# Mutating a minibinder against fibroblast growth factor receptor 1

The target was an Ig-like C2-type domain of human fibroblast growth factor receptor 1.

Target sequence: PTLPEQAQPWGAPVEVESFLVHPGDLLQLRCRLRDDVQSINWLRDGVQLAESNRTRITGEEVEVQDSVPADSGLYACVTSSPSGSDTTYFSVNVS

Starting binder sequence: HHHSSKSDEAIERTKFQFLAVMEEMTRNMAREFRRDSGLKGEVLEELKNQLRIIRRFMRLNRFSAELRRMAQELKRRIRRLIREIQ

Backbone model:
Amino acid sequence: PTLPEQAQPWGAPVEVESFLVHPGDLLQLRCRLRDDVQSINWLRDGVQLAESNRTRITGEEVEVQDSVPADSGLYACVTSSPSGSDTTYFSVNVS
Amino acid sequence: HHHSSKSDEAIERTKFQFLAVMEEMTRNMAREFRRDSGLKGEVLEELKNQLRIIRRFMRLNRFSAELRRMAQELKRRIRRLIREIQ
Repeated sequence: PTLPEQAQPWGAPVEVESFLVHPGDLLQLRCRLRDDVQSINWLRDGVQLAESNRTRITGEEVEVQDSVPADSGLYACVTSSPSGSDTTYFSVNVS
Repeated sequence: HHHSSKSDEAIERTKFQFLAVMEEMTRNMAREFRRDSGLKGEVLEELKNQLRIIRRFMRLNRFSAELRRMAQELKRRIRRLIREIQ
């Protein structure tokens, strides 16, 4: 009755998707979106993910071309909307 | 500034969630190995990935004493599991 399940959407159970890829492969992560999403933020290992010559961020999707072991990490897609926020985690191992 | 602003508290909460996710991932790997020891190589590789993630997380983020203790304990648990499975 006083448990977190009455809690706000930001406290919902966390979804984690696992990716094991080989070096050189295209790493492609797609954020799950609600209808009213207003913003999307991508993180890796707790810090903002930045675009680079191999990494493209197009809102709901992150692509890392020619992946290397250094691209491994715990990625997160943080979405915000009027109804609340959501986070999806992606466990990536490039080996 | 040892006292947190509201934004610092939200960021700190996000870091606790990150560690909770990593903890669940570690437990899942232990369960997968227990369920099918033929997955030894895959489980070891994922545990090593998780260790790299925790190390990077600790290096890149500022920590309260509590958060650092949690991260260090998880790191030690992952290392222990790797040793036990090898």

All structures and binding effects described here were computed, and none was measured.

Mutant 1. The I53L variant was predicted to bind the target less tightly than the running best, at this point the starting design. Ile53, in the binder's second helix, had rested against target Gly73 and Leu74, whereas the leucine version could not be placed reliably on the target. The two side chains are isomers, so shape probably mattered more than hydrophobicity.

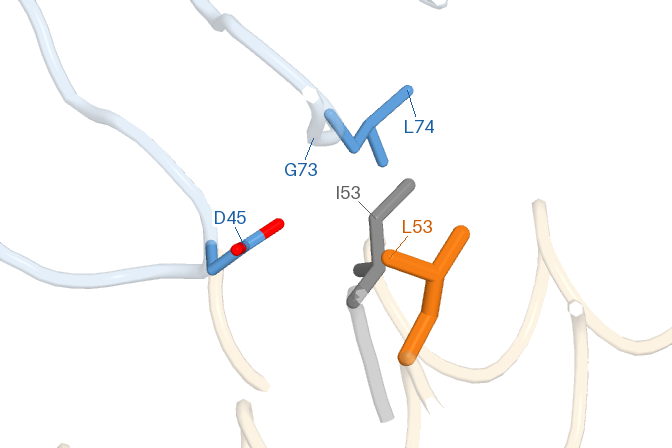
I53L beside target Asp45, Gly73 and Leu74, with the old side chain gray, the new one orange and target residues blue, as in every close-up. The close-ups each come from a single predicted structure, whose polar contacts are dashed; the text goes by what most predictions agree on, which may be fewer bonds.

Mutant 2. M22L brought a predicted gain in affinity. Met22, in the binder's first helix, had touched target Leu74, while Leu22 made no lasting contact with the target. Leucine is less flexible and may have steadied the binder itself, but the contacts did not explain the gain. M22L was carried forward in the new running best.

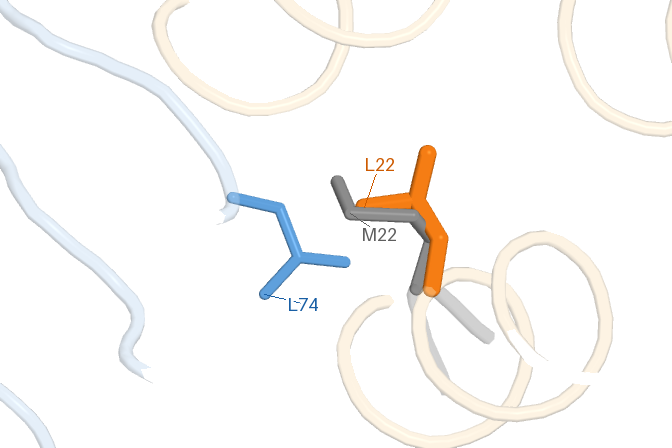
M22L with target Leu74.

Mutant 3. Where V21F was made, the modelled affinity fell sharply. Val21 of the binder's first helix had nestled against target Val14 and Tyr89, and with phenylalanine no dependable binding arrangement emerged. A space that suited valine was probably too small for an aromatic ring.

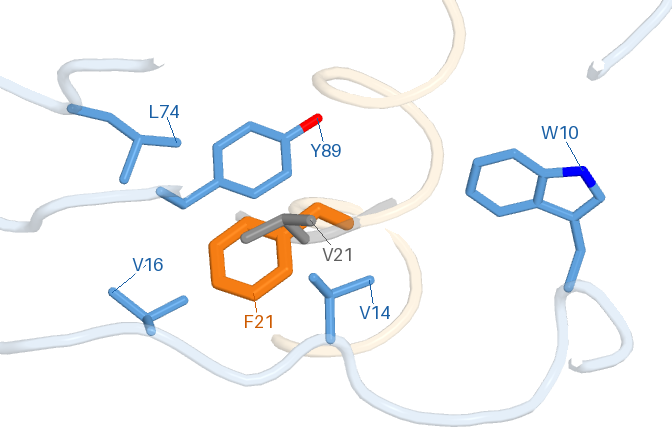
V21F among target Trp10, Val14, Val16, Leu74 and Tyr89.

Mutant 4. With R27M in place, the target was predicted to be engaged about as well as by the running best. Neither arginine nor methionine at this first-helix position kept in touch with the target, so the positive charge seemed dispensable. Arg27 stayed in the binder.

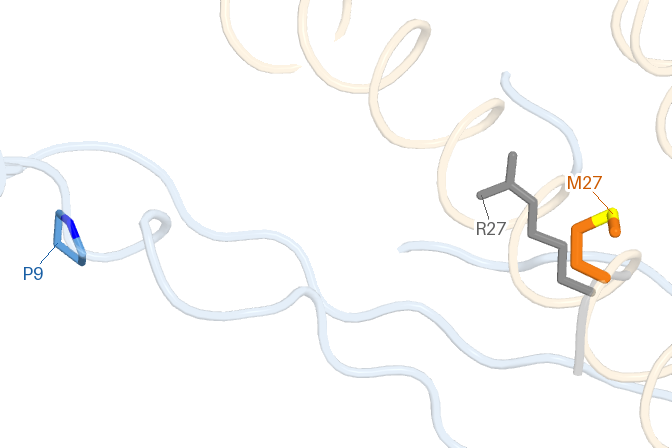
R27M with target Pro9.

Mutant 5. In the presence of V21I, computed binding appeared diminished. The binder's Ile21 still met target Val14 and Tyr89, but in the second helix Asn49 parted from target Asn93 and Ile53 from target Leu74. Even one extra carbon may have nudged the binder out of its seat, consistent with the larger penalty for phenylalanine.

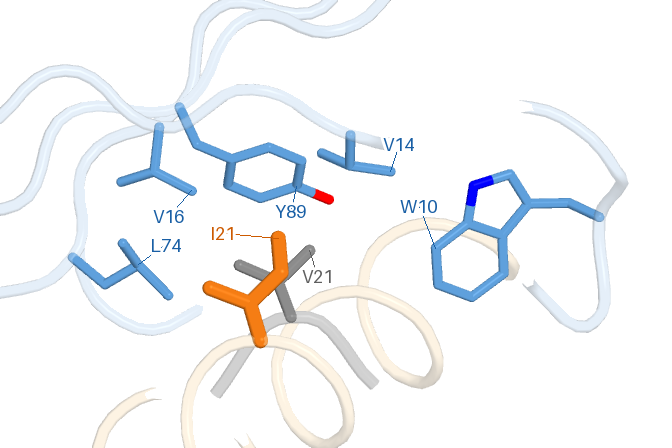
V21I among target Trp10, Val14, Val16, Leu74 and Tyr89.

Mutant 6. The Q17N variant was expected to bind about as well as the running best. Gln17, in the binder's first helix, had both leaned on and hydrogen-bonded to target Tyr89, and the shorter asparagine kept only the packing. The binder moved, bringing its Thr14 against target Leu43 and Tyr89 and into a hydrogen bond with target Thr87. Meanwhile its Asn49 left target Asn93 and its Ile53 left target Leu74. These gains and losses may have cancelled, and Gln17 was retained.

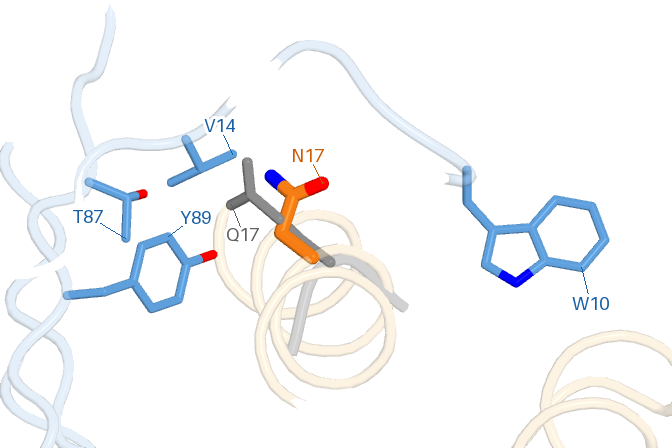
Q17N near target Trp10, Val14, Thr87 and Tyr89.

Mutant 7. I53Y caused a large loss in predicted affinity. The fit of the binder's Ile53 against target Gly73 and Leu74 gave way to a complex too uncertain to interpret. Glycine lets a neighbouring helix approach closely, which plausibly left no room for tyrosine. Together with I53L, this suggested a site sensitive to both size and branching.

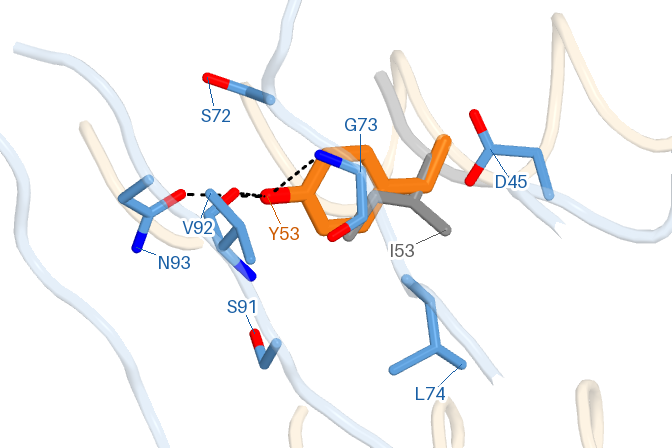
I53Y with target Asp45, Ser72, Gly73, Leu74, Ser91, Val92 and Asn93.

Mutant 8. Where R27K was made, the computed affinity was essentially preserved. Lysine, like arginine, had no persistent partner on the target, and the binder's Asn49 lost touch with target Asn93 at no evident cost. Position 27 thus seemed indifferent to whether its charge was kept or removed, and the running best was unchanged.

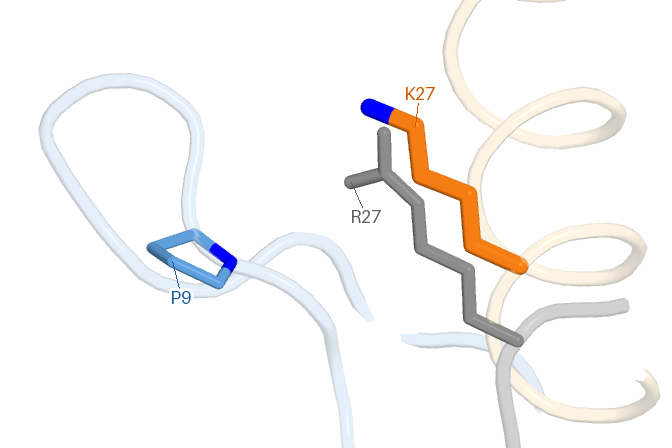
R27K with target Pro9.

Mutant 9. With Q17F in place, the modelled binder engaged the target about as well as the running best did. Phe17 gave up the glutamine's hydrogen bond and packing with target Tyr89 and lay against target Ala12 instead. As the binder shifted, its Met70 reached target Trp10 and its Asn49 separated from target Asn93. Both substitutions at position 17 had now removed the hydrogen bond without a net penalty, suggesting that it was replaceable. Neither was adopted.

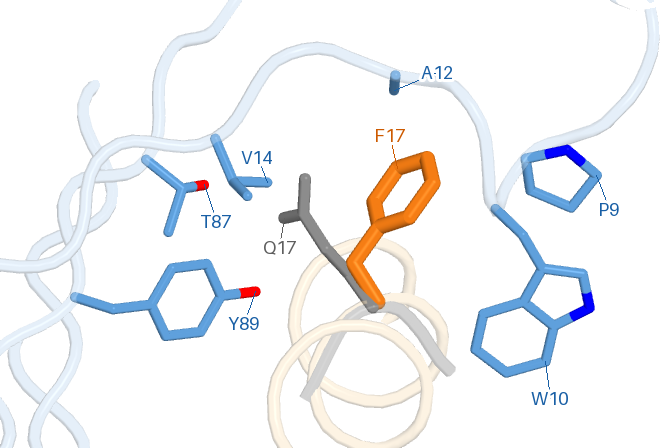
Q17F with target Pro9, Trp10, Ala12, Val14, Thr87 and Tyr89.

Mutant 10. In the presence of E46Q, predicted binding weakened. Glu46, in the binder's second helix, had only grazed target Ser91 and Asn93, yet its neutral counterpart yielded no trustworthy model of the complex. Glutamine is almost the same size, so the negative charge may have mattered, although such faint contacts did not show how.

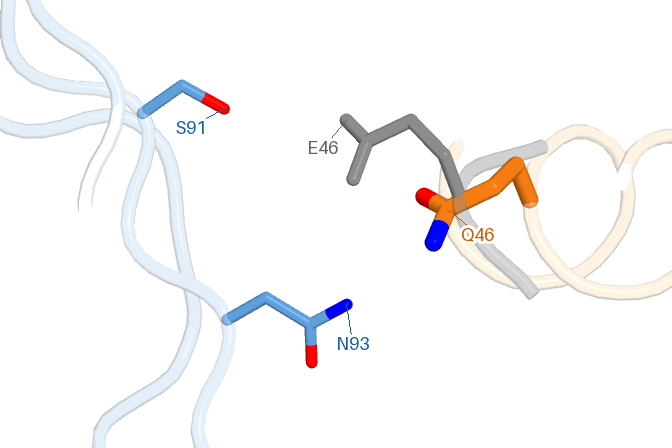
E46Q near target Ser91 and Asn93.

Mutant 11. The F18Q variant was predicted to bind less tightly than the running best. Phe18, in the binder's first helix, had covered target Asp45 and Leu74. Gln18 kept the Leu74 contact, touched target Tyr89 and hydrogen-bonded to the backbone of target Gly46. The binder's Thr14 also reached target Leu43, and its Leu22 reached target Leu74. These additions apparently could not replace the broad nonpolar face of the ring.

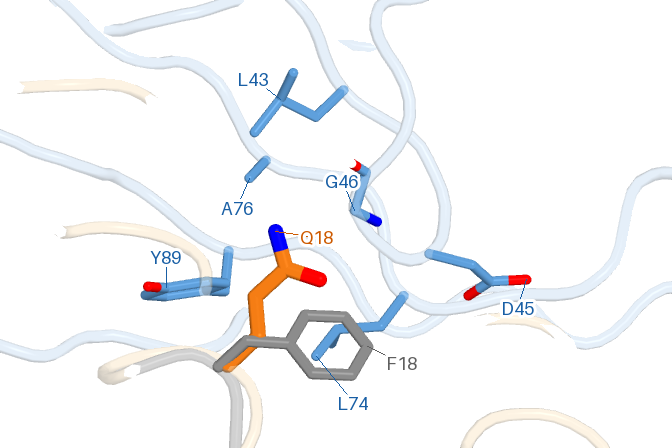
F18Q among target Leu43, Asp45, Gly46, Leu74, Ala76 and Tyr89.

Mutant 12. E46S gave a loss in computed affinity. The light touch of the binder's Glu46 on target Ser91 and Asn93 was again replaced by an uncertain placement of the binder. Serine and glutamine differ in length but both lack the charge, which supported a role for the carboxylate, perhaps in longer-range electrostatics or within the binder itself.

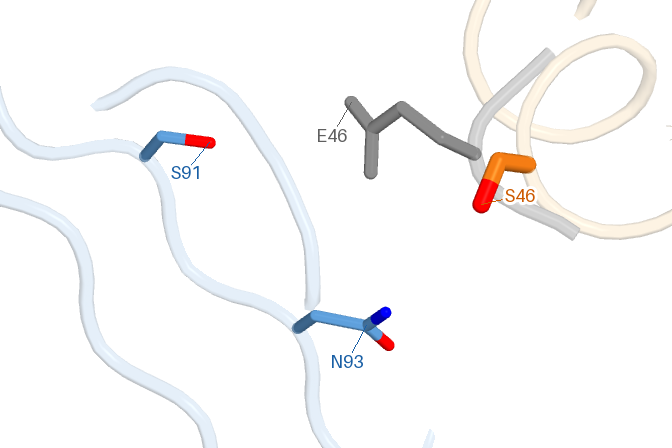
E46S near target Ser91 and Asn93.

Mutant 13. Where F18K was made, the predicted affinity dropped steeply. The binder's Phe18 had lain against target Asp45, so a lysine might have seemed a natural partner for that acid, but no credible binding mode was found. The ring had also covered target Leu74, and burying a charge beside that hydrophobic residue was probably costly.

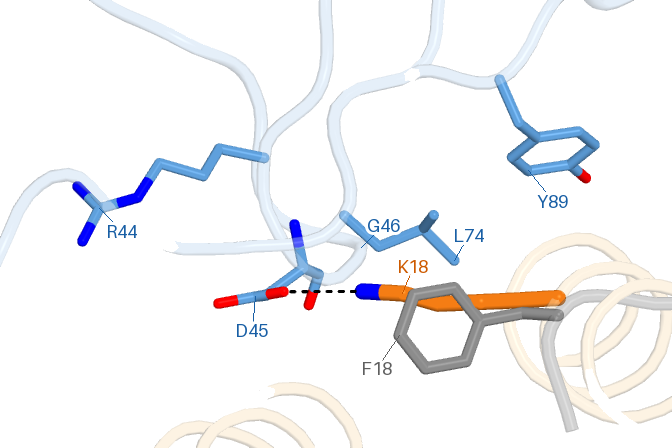
F18K with target Arg44, Asp45, Gly46, Leu74 and Tyr89.

Mutant 14. With F18L in place, the target was predicted to be engaged less well than by the running best. Leucine kept the ring's partners, target Asp45 and Leu74, but the binder shifted so that its Val21 met Leu74 and its Ile53 lost it. Hydrophobicity alone seemed insufficient. All three replacements pointed to a preference for a large, flat, nonpolar side chain.

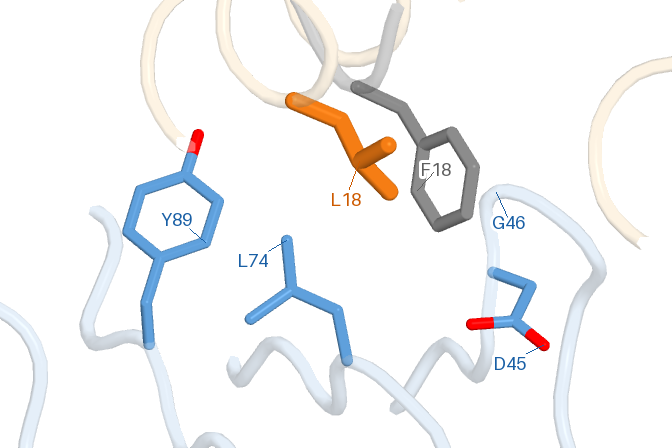
F18L with target Asp45, Gly46, Leu74 and Tyr89.

Mutant 15. In the presence of L60I, modelled binding appeared reduced. Both side chains, in the binder's second helix, sat against target Val47, so the contacts offered no explanation. Isoleucine branches nearer the backbone and may have suited the helix or the local surface less well.

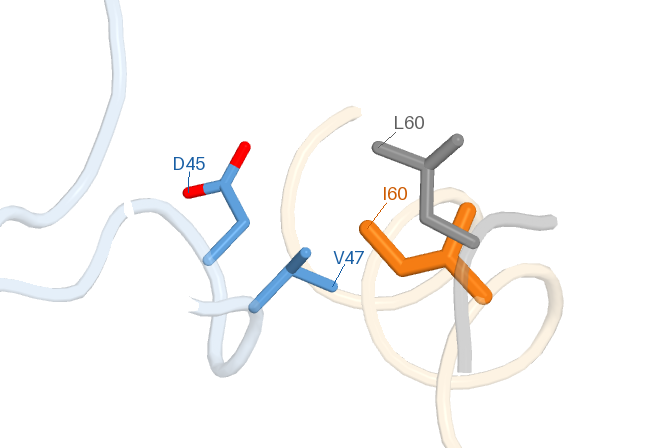
L60I near target Asp45 and Val47.

Mutant 16. The N61S variant was expected to bind less tightly than the running best. Asn61, in the binder loop after the second helix, had hydrogen-bonded to the backbone of target Asp45 and rested on target Gly46. Serine merely brushed target Val47, and the binder moved so that its Phe18 met Gly46. The shorter side chain probably could not reach the backbone to anchor this edge of the interface.

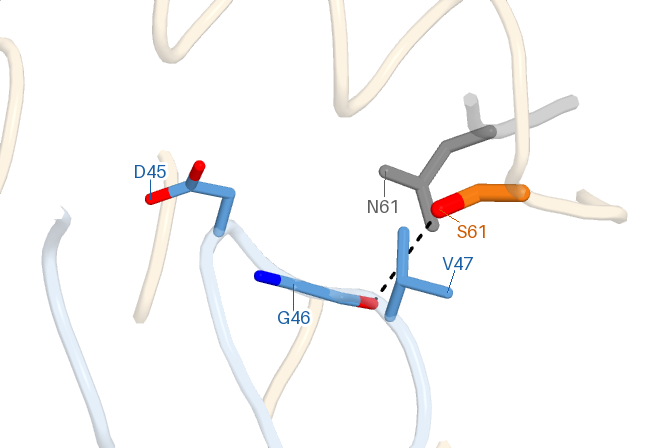
N61S beside target Asp45, Gly46 and Val47.

Mutant 17. I11E produced a gain in predicted affinity. Ile11, in the binder's first helix, had touched target Leu43, whereas Glu11 formed no stable contact. The binder repositioned, its Gln17 losing the hydrogen bond to target Tyr89 and its Asn49 drawing away from target Asn93. These losses did not account for the improvement, though glutamate may have better suited a partly exposed site. I11E joined M22L in the running best.

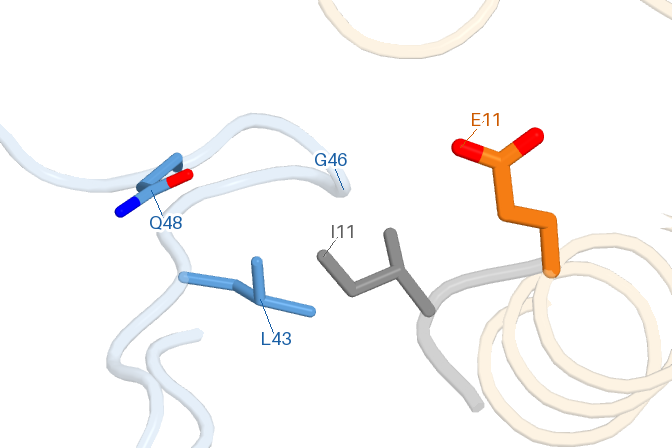
I11E with target Leu43, Gly46 and Gln48.

Mutant 18. Where N49H was made, the computed affinity climbed markedly. Asn49, in the binder's second helix, had only skimmed target Ser72, Val92 and Asn93. His49 hydrogen-bonded to target Ser91 and settled against Asn93, probably because its ring offered both more reach and a polar nitrogen. The binder also shifted, and its Arg56 exchanged a hydrogen bond to the backbone of target Arg44 for one to the backbone of target Ser72. Moving away from the positive charge of Arg44 may have helped as well. N49H was carried forward.

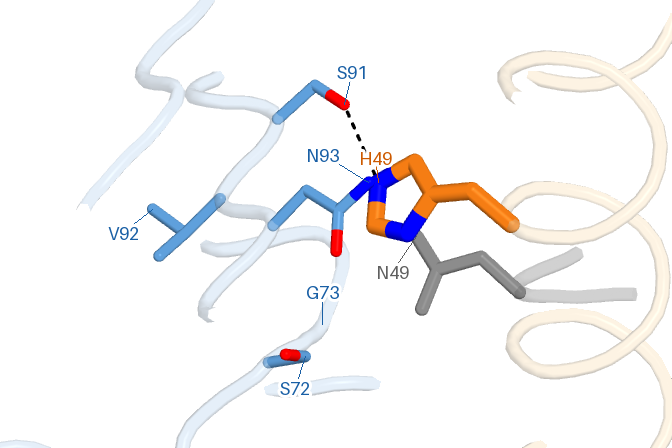
N49H among target Ser72, Gly73, Ser91, Val92 and Asn93.

Mutant 19. With R56K in place, the target was predicted to be engaged about as well as by the running best. In the binder's second helix, lysine reproduced the arginine's packing and salt bridge with target Asp45 and its hydrogen bond to the backbone of target Ser72. Either long, positive side chain seemed to serve, and Arg56 was kept.

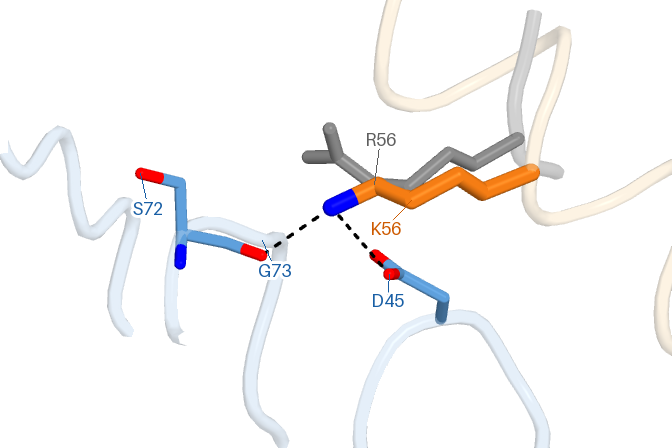
R56K with target Asp45, Ser72 and Gly73.

The best design overall was I11E+M22L+N49H. It was predicted to bind far better than the starting design, and its interface was modelled with confidence.

Final binder sequence: HHHSSKSDEAEERTKFQFLAVLEEMTRNMAREFRRDSGLKGEVLEELKHQLRIIRRFMRLNRFSAELRRMAQELKRRIRRLIREIQ

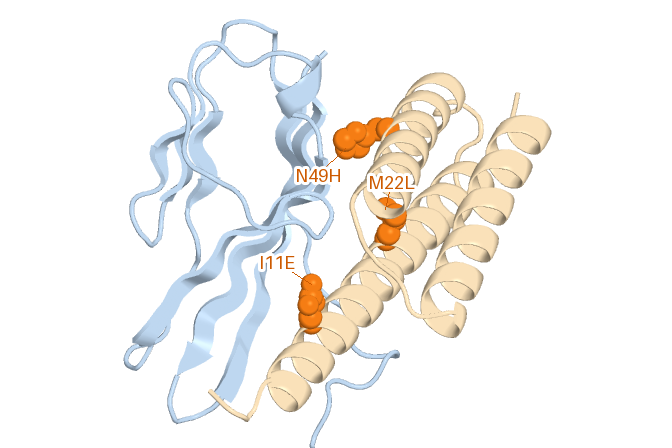
The final complex, with the target pale blue, the binder pale orange and the side chains changed by I11E+M22L+N49H as orange spheres.

The predictions favored a closely fitted hydrophobic centre around target Leu74 and Tyr89. On the binder, this meant aromatic Phe18 over target Asp45 and Leu74, small Val21 against target Val14 and Tyr89, and Ile53 against target Gly73 and Leu74. Leucine was preferred to isoleucine at binder position 60, beside target Val47. The binder's Met25, on target Val16 and Leu74, and Phe57, on target Gly46, also contributed contacts but were never varied.

Around this centre, the models favored polar binder side chains able to reach their partners: His49 for target Ser91 and Asn93, Asn61 for the backbone of target Asp45, and arginine or lysine at 56 for the Asp45 carboxylate and Ser72 backbone. They also preferred Glu11, Leu22 and Glu46 in the binder, for reasons the contacts left unclear, while positions 17 and 27 tolerated the changes tried. The predictions argued against added bulk at binder positions 21 and 53, swapping leucine and isoleucine at 53 or 60, neutralizing Glu46, shortening Asn61, and replacing Phe18, above all with lysine.